User: The target is bacterial single-stranded DNA-binding protein, which coats and protects exposed DNA strands.

Target sequence: MSRSLNKVTLIGNLGADPEIRTTPNGSKVAQFSLATGRQWTSASGEKQEKTEWHKCVAWNAKGRGTGLADVIERYVKKGDKLYVEGEIQYRQYEDKDKQTRYVTEINVREILLLGGGKGGDGGFESARPAKAASGKGGDAGFSDFPEAMDGDDDLPF

Starting 90-residue minibinder: GDIMKARLNPEERESARKASPDMIREMEEFARDYLEDPNAVVKVEQEGDEIDLYVYGNNVSDDKKMWGFNLVINYMMILVEEAEEAEAQQ

This is the structural model for those sequences.
């Protein structure tokens, strides 16, 4: 059989705090929505933008040191910028009225915390060094100014 | 009550065939928690080679609860995998 690859990589911002749940057997899962933005200029010259929302699910994995859901529970909050790597999964559900419902999810396998200042200066922070929570921005609570899509700290919302 | 069902994919079907009654009960406990419904029920039905997983419970078809349905399936697969690993270490 030939091999295949199912790999998604995303950098975006959370729209709300992650939801954390523990199962009866003690496993832990985190669910969160990650926003990515796209900008372009329309044929009429107007700047346009679009936000895509990705439903992410992260389970603590057996055999790894620190569990992903534990890290997300402890360090990840609304507005934070996150690198996510995982696998895409599509599912159809049928409700009581026989209507088909479709869900696309990212099964998270790795994350990187891209907050301002931590992780050794995340690389595309915007300009203001003295920024903790005051990165001014009202944008995301990170220090970031855009020029880039995340542009400003910035999350698609 | 409300109900949702999902047709399991091949890997999930194989897991579901190995799910014990105790595992189904653990899946129900998990569903009861995320649905906030102490009476939620999980059922597995086989028809030929296909297997459907059903979850009954308050608001299970709400858009906000739908992706939690997938967690029940994921949990089933975790439970089966852990049981297989424990058996293989003997």
């Amino acid at each position: 059989m030939s091999r295949s690859l199912n790999k998604v990589t995303l950098i975006g911002n959370l729209g709300a705090d992650p939801e954390i749940r523990t199962t009866p057997n003690g496993s832990k899962v985190a669910q969160f929505s990650l926003a990515t933005g796209r900008q372009w200029t329309s044929a009429s010259g107007e700047k346009q933008e679009k936000t895509e929302w990705h439903k992410c699910v992260a389970w603590n994995a057996k055999g790894r040191g620190t569990g992903l859901a534990d890290v997300i529970e402890r360090y990840v909050k609304k507005g934070d910028k996150l690198y996510v790597e995982g696998e895409i999964q599509y599912r159809q559900y049928e409700d009581k009225d026989k209507q088909t419902r479709y869900v696309t999810e990212i099964n998270v396998r790795e994350i990187l915390l891209l907050g301002g200042g931590k992780g050794g200066d995340g690389g595309f922070e915007s300009a203001r060094p003295a920024k903790a929570a005051s990165g001014k921005g009202g944008d995301a609570g990170f220090s970031d100014f855009p020029e880039a899509m995340d542009g400003d700290d910035d999350l698609p919302f | 009550g409300d109900i949702m069902k999902a047709r399991l994919n091949p890997e999930e079907r194989e897991s579901a065939r190995k799910a014990s009654p105790d595992m189904i009960r653990e899946m129900e406990e998990f569903a009861r928690d995320y649905l906030e419904d102490p009476n939620a029920v999980v059922k597995v039905e086989q028809e030929g080679d296909e297997i459907d997983l059903y979850v009954y419970g308050n608001n299970v078809s709400d858009d906000k609860k739908m992706w939690g349905f997938n967690l029940v399936i994921n949990y089933m697969m975790i439970l089966v995998e852990e049981a297989e690993e424990a058996e293989a270490q003997q």

Where does the binder sit?

Advisor: It lies across the target's beta strands and nearby loops, mainly using its third helix, with further contacts from its first strand and other helices. Every structure and effect described here is predicted, and none is measured.

User: The first round is D63Y/N74L, in helix 3. Binder D63 forms a salt bridge with target R101, and N74 rests against target W59. Does the pair strengthen binding?

Advisor: No, predicted binding gets much weaker. Y63 only grazes R101, while L74 still meets W59. Losing the charge pair may be costly, but the two edits cannot be separated here. The start remains the best design so far.

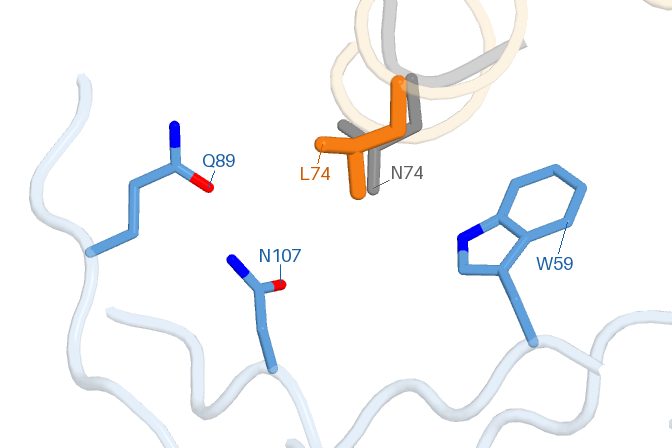
N74L with target W59, Q89 and N107, showing the old side chain in gray, the new one in orange and target residues in blue. In every panel, a dashed line is a polar contact in that particular model; a bond that most other predictions lack is treated as absent in the text.

User: Binder M4, in strand 1, touches target Y93 and D95, and F30, in helix 2, touches target R21, T23 and P24. True or false: M4A/F30K changes binding very little.

Advisor: False; predicted binding deteriorates sharply, and both edits are dropped. The binder cannot be placed reliably, so its new contacts are unknown. Removing two large nonpolar side chains probably costs packing.

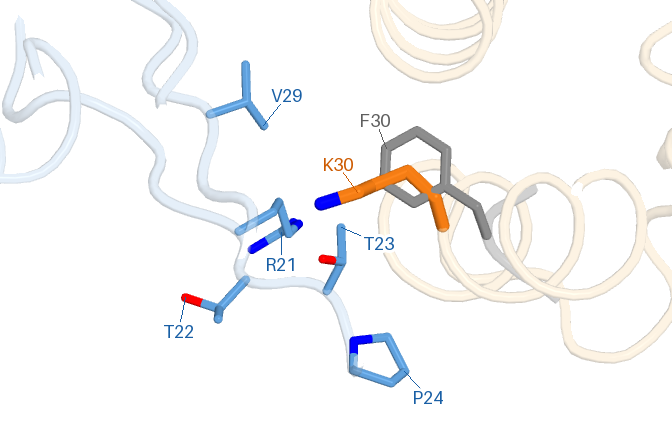
F30K with target R21, T22, T23, P24 and V29.

User: Binder M66, in helix 3, lies against target Y93, R101 and V103. Would M66V be a gain or a loss?

Advisor: Neither one, as predicted, so M66 stays. Valine keeps Y93 and V103 but not R101, and binder L71 loses target V57. Methionine's full length seems unnecessary here.

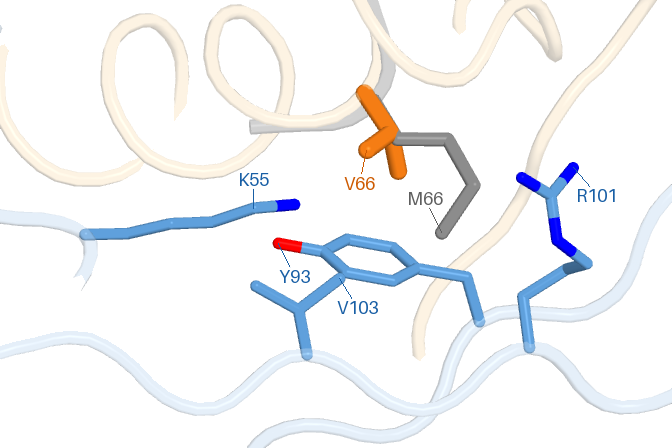
M66V with target K55, Y93, R101 and V103.

User: Binder L71, in helix 3, nestles among target V29, Q31, V57 and W59. Does L71F strengthen binding?

Advisor: No, modelled binding gets much weaker, so leucine stays. Phenylalanine keeps V29, Q31 and V57 but loses W59, and binder L79 leaves target N25. The rigid ring may fit this largely nonpolar patch poorly and displace the helix.

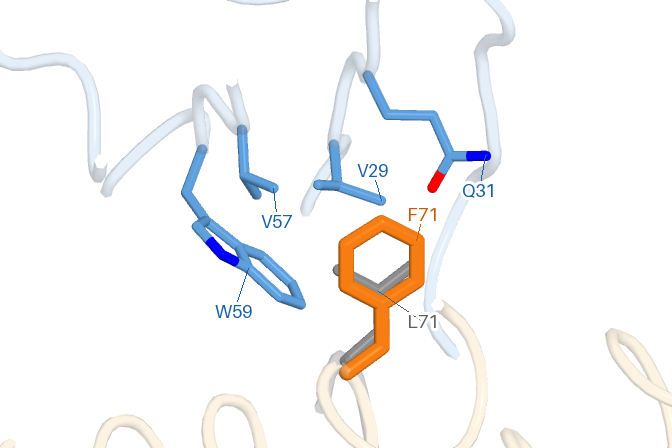
L71F with target V29, Q31, V57 and W59.

User: In helix 3, binder N70 hydrogen-bonds to target R91 and E105, and binder I73 leans on R91. True or false: N70Y/I73Q changes binding very little.

Advisor: False; computed binding deteriorates greatly, and the pair is dropped. Y70 contacts target R91 and V103 without asparagine's hydrogen bonds, while Q73 bonds to R91. New bonds appear elsewhere, but links to target K96, E94 and Q89 disappear. Disrupting the polar network around position 70 is a plausible cause, though neither edit is isolated.

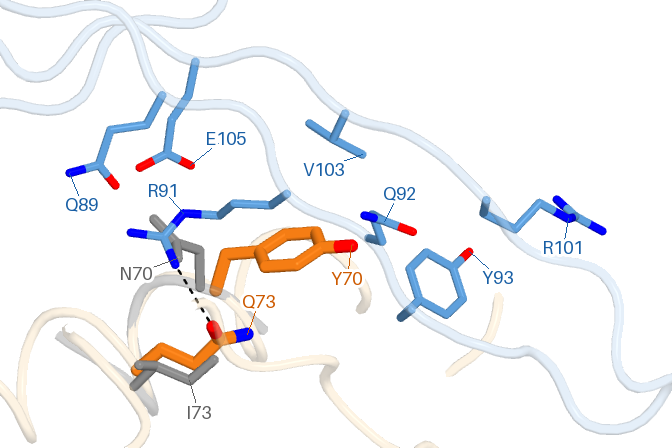
N70Y/I73Q with target Q89, R91, Q92, Y93, R101, V103 and E105.

User: Binder K5, in strand 1, makes a backbone hydrogen bond and a salt bridge with target E94. M66 touches target Y93, R101 and V103. Would K5M/M66D be a gain or a loss?

Advisor: Neither one in the prediction, so the pair is not kept. M5 retains the backbone bond and packing without the salt bridge. D66 hydrogen-bonds to Y93 and pairs with R101. These polar contacts may offset what is lost.

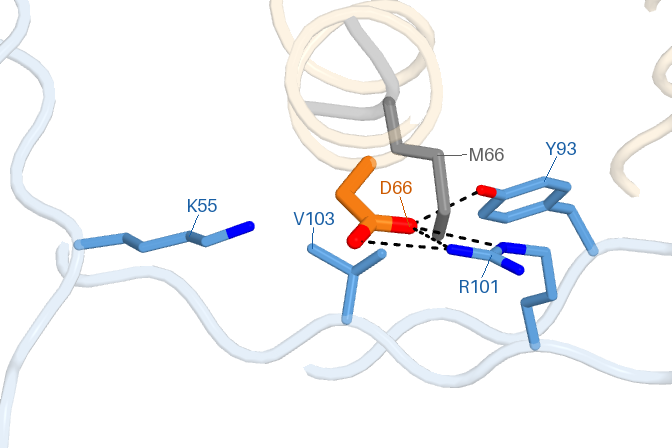
M66D with target K55, Y93, R101 and V103.

User: In helix 3, binder Y75 covers target T23, P24 and N25, hydrogen-bonding to N25, which binder L79 also touches. Does Y75E/L79V strengthen binding?

Advisor: No, predicted binding gets far weaker, and both edits are dropped. E75 contacts only T23, with a hydrogen bond, while V79 still reaches N25. Glutamate probably cannot replace the ring's broad coverage, although the valine may contribute to the loss. New salt bridges elsewhere do not make up for it.

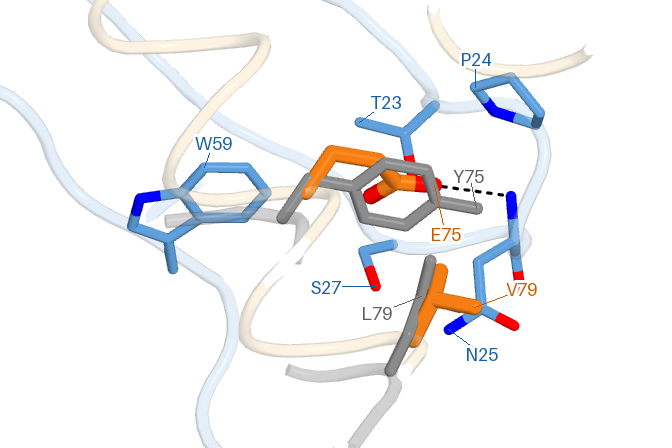
Y75E/L79V with target T23, P24, N25, S27 and W59.

User: Binder I78, in helix 3, rests on target W59. True or false: I78V changes binding very little.

Advisor: False; modelled binding deteriorates, so isoleucine stays. Valine makes no lasting target contact, and binder L71 loses target V57. One carbon smaller, valine seems too short to reach the tryptophan.

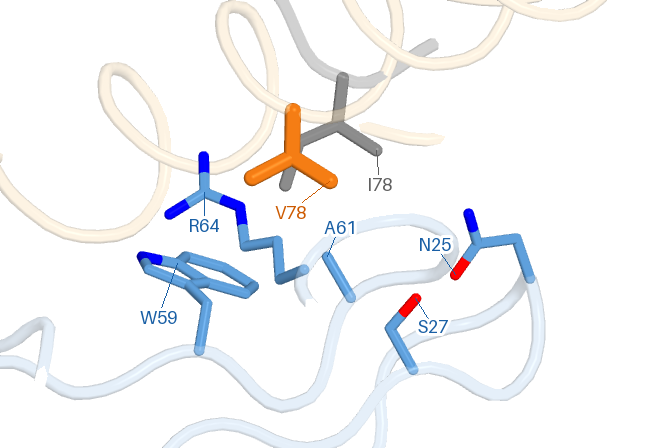
I78V with target N25, S27, W59, A61 and R64.

User: Binder Y34, in helix 2, lies against target R21. Would Y34E be a gain or a loss?

Advisor: A large predicted loss, so tyrosine stays. E34 still touches R21 and even adds a salt bridge, while binder I3 loses its backbone bond to target K96. The local contacts do not explain the drop, though an aromatic face may suit this arginine better than an opposite charge does.

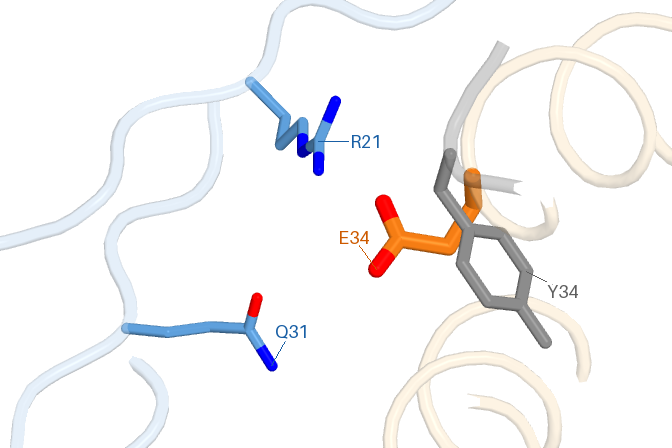
Y34E with target R21 and Q31.

User: Binder E29, in helix 2, touches target P24. Does E29V strengthen binding?

Advisor: No, predicted binding stays about the same, and E29 remains. Valine also touches P24, suggesting that this contact needs no charge. Binder L71 loses target V57, and Y75 loses a hydrogen bond to target N25, at little apparent cost.

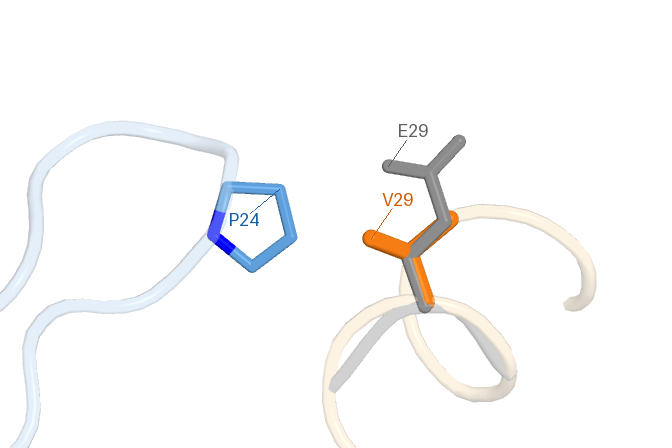
E29V with target P24.

User: In helix 3, binder F69 meets target Y93, and L71 meets target V29, Q31, V57 and W59. True or false: F69M/L71E changes binding very little.

Advisor: False; computed binding deteriorates sharply, leaving the start as the best design so far. M69 keeps Y93. E71 touches V57 and hydrogen-bonds to W59, but sits near the negative target E105. Charge burial and repulsion are likely causes, though the edits come together.

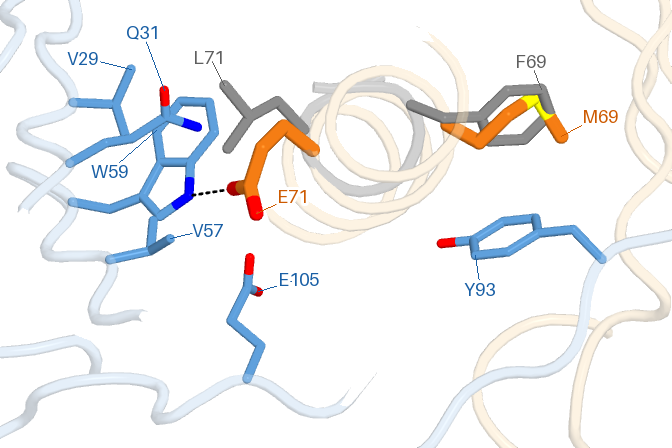
F69M/L71E with target V29, Q31, V57, W59, Y93 and E105.

User: Binder I3, in strand 1, touches target K96 and bonds to its backbone. N74 rests on target W59. Would I3Y/N74Q be a gain or a loss?

Advisor: A predicted gain, and this becomes the best design so far. Y3 keeps the K96 contacts. Q74 still rests on W59 and adds hydrogen bonds to it and target N107. Binder W67 also bonds to target E105, and binder E85 pairs with target K62. Glutamine's extra reach plausibly helps, but Y3 may share the credit.

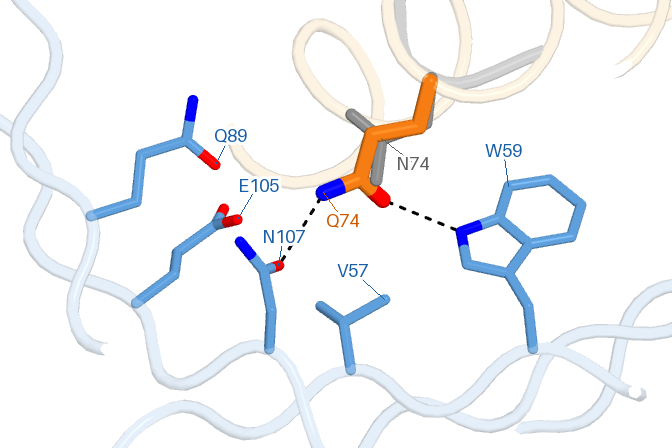
N74Q with target V57, W59, Q89, E105 and N107.

User: With I3Y/N74Q carried forward, binder loop residue S61 has a backbone hydrogen bond to target R101, and I73 touches target R91. Does S61N/I73Y strengthen binding?

Advisor: No, modelled binding gets weaker, and neither edit is kept. N61 preserves the backbone bond. Y73 hydrogen-bonds to target Q89 and R91, but binder E12 and N70 lose their bonds to those same residues. The tyrosine may simply displace existing partners, though it is not tested alone.

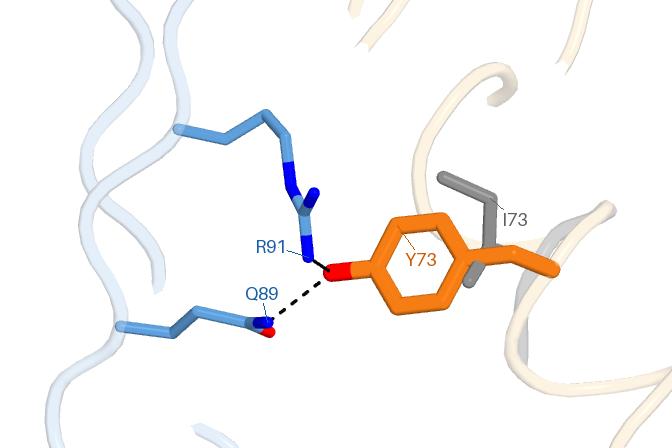
I73Y with target Q89 and R91.

User: Binder V44, in strand 2, has no stable contact with the target. True or false: V44L changes binding very little.

Advisor: True, according to the prediction, and V44 stays. Leucine makes no lasting contact either, which probably explains the lack of effect.

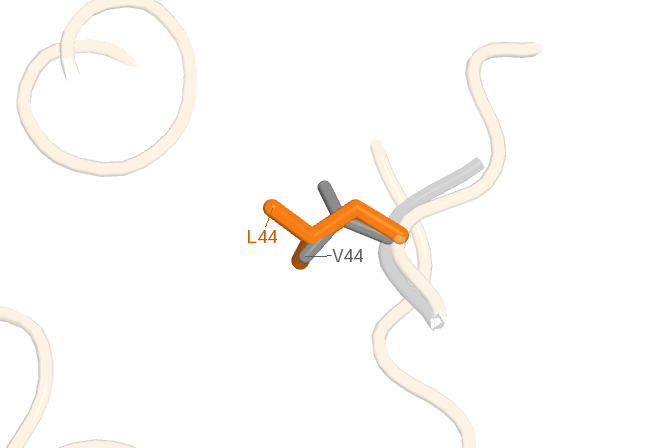
V44L, with no target residue close enough to draw.

User: Binder F69 lies against target Y93. Would F69T be a gain or a loss?

Advisor: A predicted gain, so F69T joins the best design so far. Threonine still touches Y93. Binder Y34 gains contacts with target E19 and Q31, and binder E36 pairs with target R21, while some contacts with target P24, Q31 and R101 disappear. Removing the bulky ring may let the binder settle differently, but the local contact offers no clear explanation.

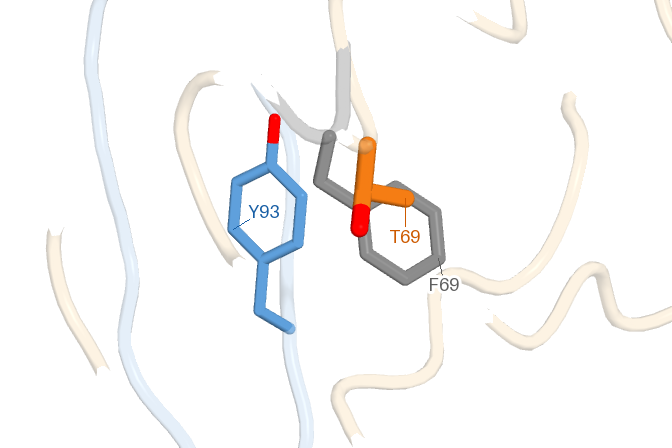
F69T with target Y93.

User: Binder K64, in helix 3, now pairs with target E19 near the positive target R21, and T69 touches target Y93. Does K64R/T69M strengthen binding?

Advisor: No, computed binding stays about the same, so K64 and T69 remain. Arginine reproduces lysine's attraction and repulsion, and methionine keeps Y93. Position 69 seems to accept more than one nonaromatic side chain.

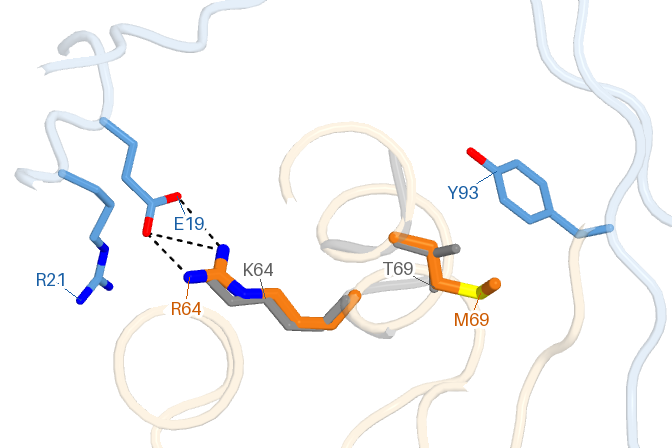
K64R/T69M with target E19, R21 and Y93.

User: Binder I78 now touches target W59, A61 and R64, while E85, further along helix 3, only brushes target K62. True or false: I78L/E85Q changes binding very little.

Advisor: True, as modelled, and the pair is not carried forward. L78 keeps only W59, and Q85 has no lasting contact. Together with the valine result, this suggests that reaching W59 matters most at position 78.

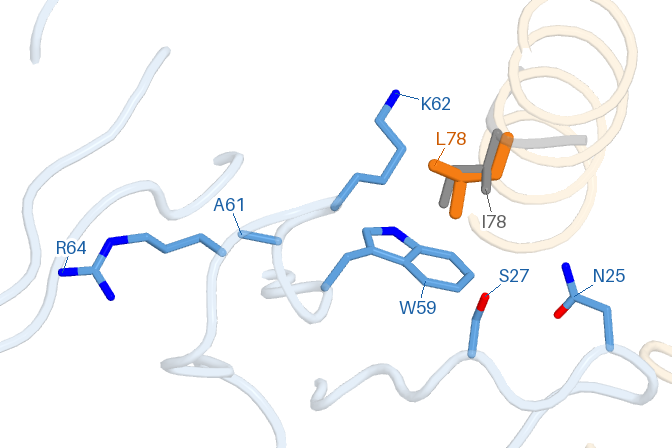
I78L with target N25, S27, W59, A61, K62 and R64.

User: Binder M66 contacts target Y93, R101 and V103, and Q74 hydrogen-bonds to target W59 and N107. Would M66E/Q74N be a gain or a loss?

Advisor: A predicted loss, so both edits are dropped. E66 keeps Y93 and V103 and pairs with target K55. N74 touches W59 but loses the hydrogen bonds. Since position 66 tolerates other changes, the shorter amide is the likelier cause, though this pair does not prove it.

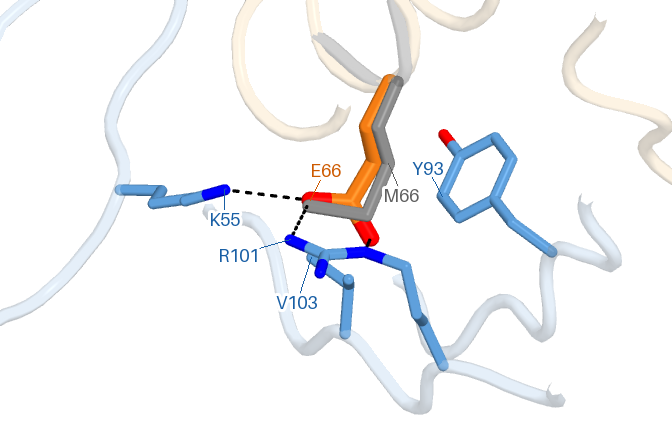
M66E with target K55, Y93, R101 and V103.

User: Which design is best overall?

Advisor: The one carrying I3Y/F69T/N74Q. It is predicted to bind far better than the start, and its interface is modelled with confidence.

Final sequence: GDYMKARLNPEERESARKASPDMIREMEEFARDYLEDPNAVVKVEQEGDEIDLYVYGNNVSDDKKMWGTNLVIQYMMILVEEAEEAEAQQ

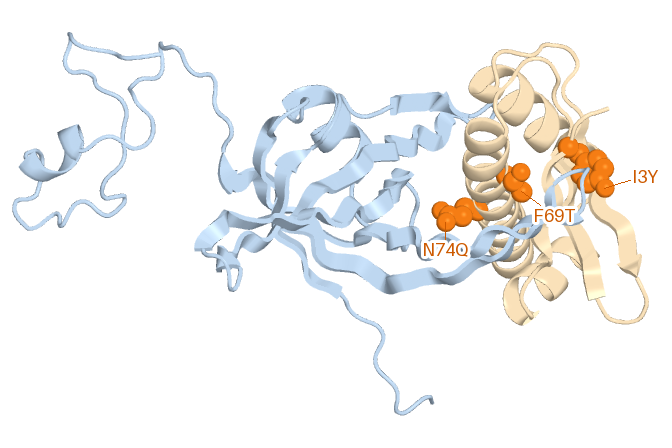
The whole final complex, with the target pale blue, the binder pale orange and side chains that differ from the start as orange spheres.

User: What does this target want from a binder?

Advisor: The predictions favor a helix fitted closely around target V57 and W59. On the binder, that means leucine at 71, a nonpolar side chain at 78 long enough to reach W59, and probably glutamine at 74 to bond with target W59 and N107. At 69, threonine does better than phenylalanine.

They also favor aromatic binder residues along target R21 to N25: tyrosine at 34 and, judging from paired edits, F30 and Y75. Paired edits likewise support keeping binder N70 bonded to target R91 and E105, and binder D63 beside target R101. The binder's first strand lies along target Y93 to K96, while its positions 29, 44 and 66 tolerate some variety.

The changes to avoid are a ring or, probably, a negative charge at 71, a shorter side chain at 78, and charged replacements for the aromatics at 30, 34 and 75. A new salt bridge or hydrogen bond does not ensure better predicted binding when it comes at the expense of existing contacts.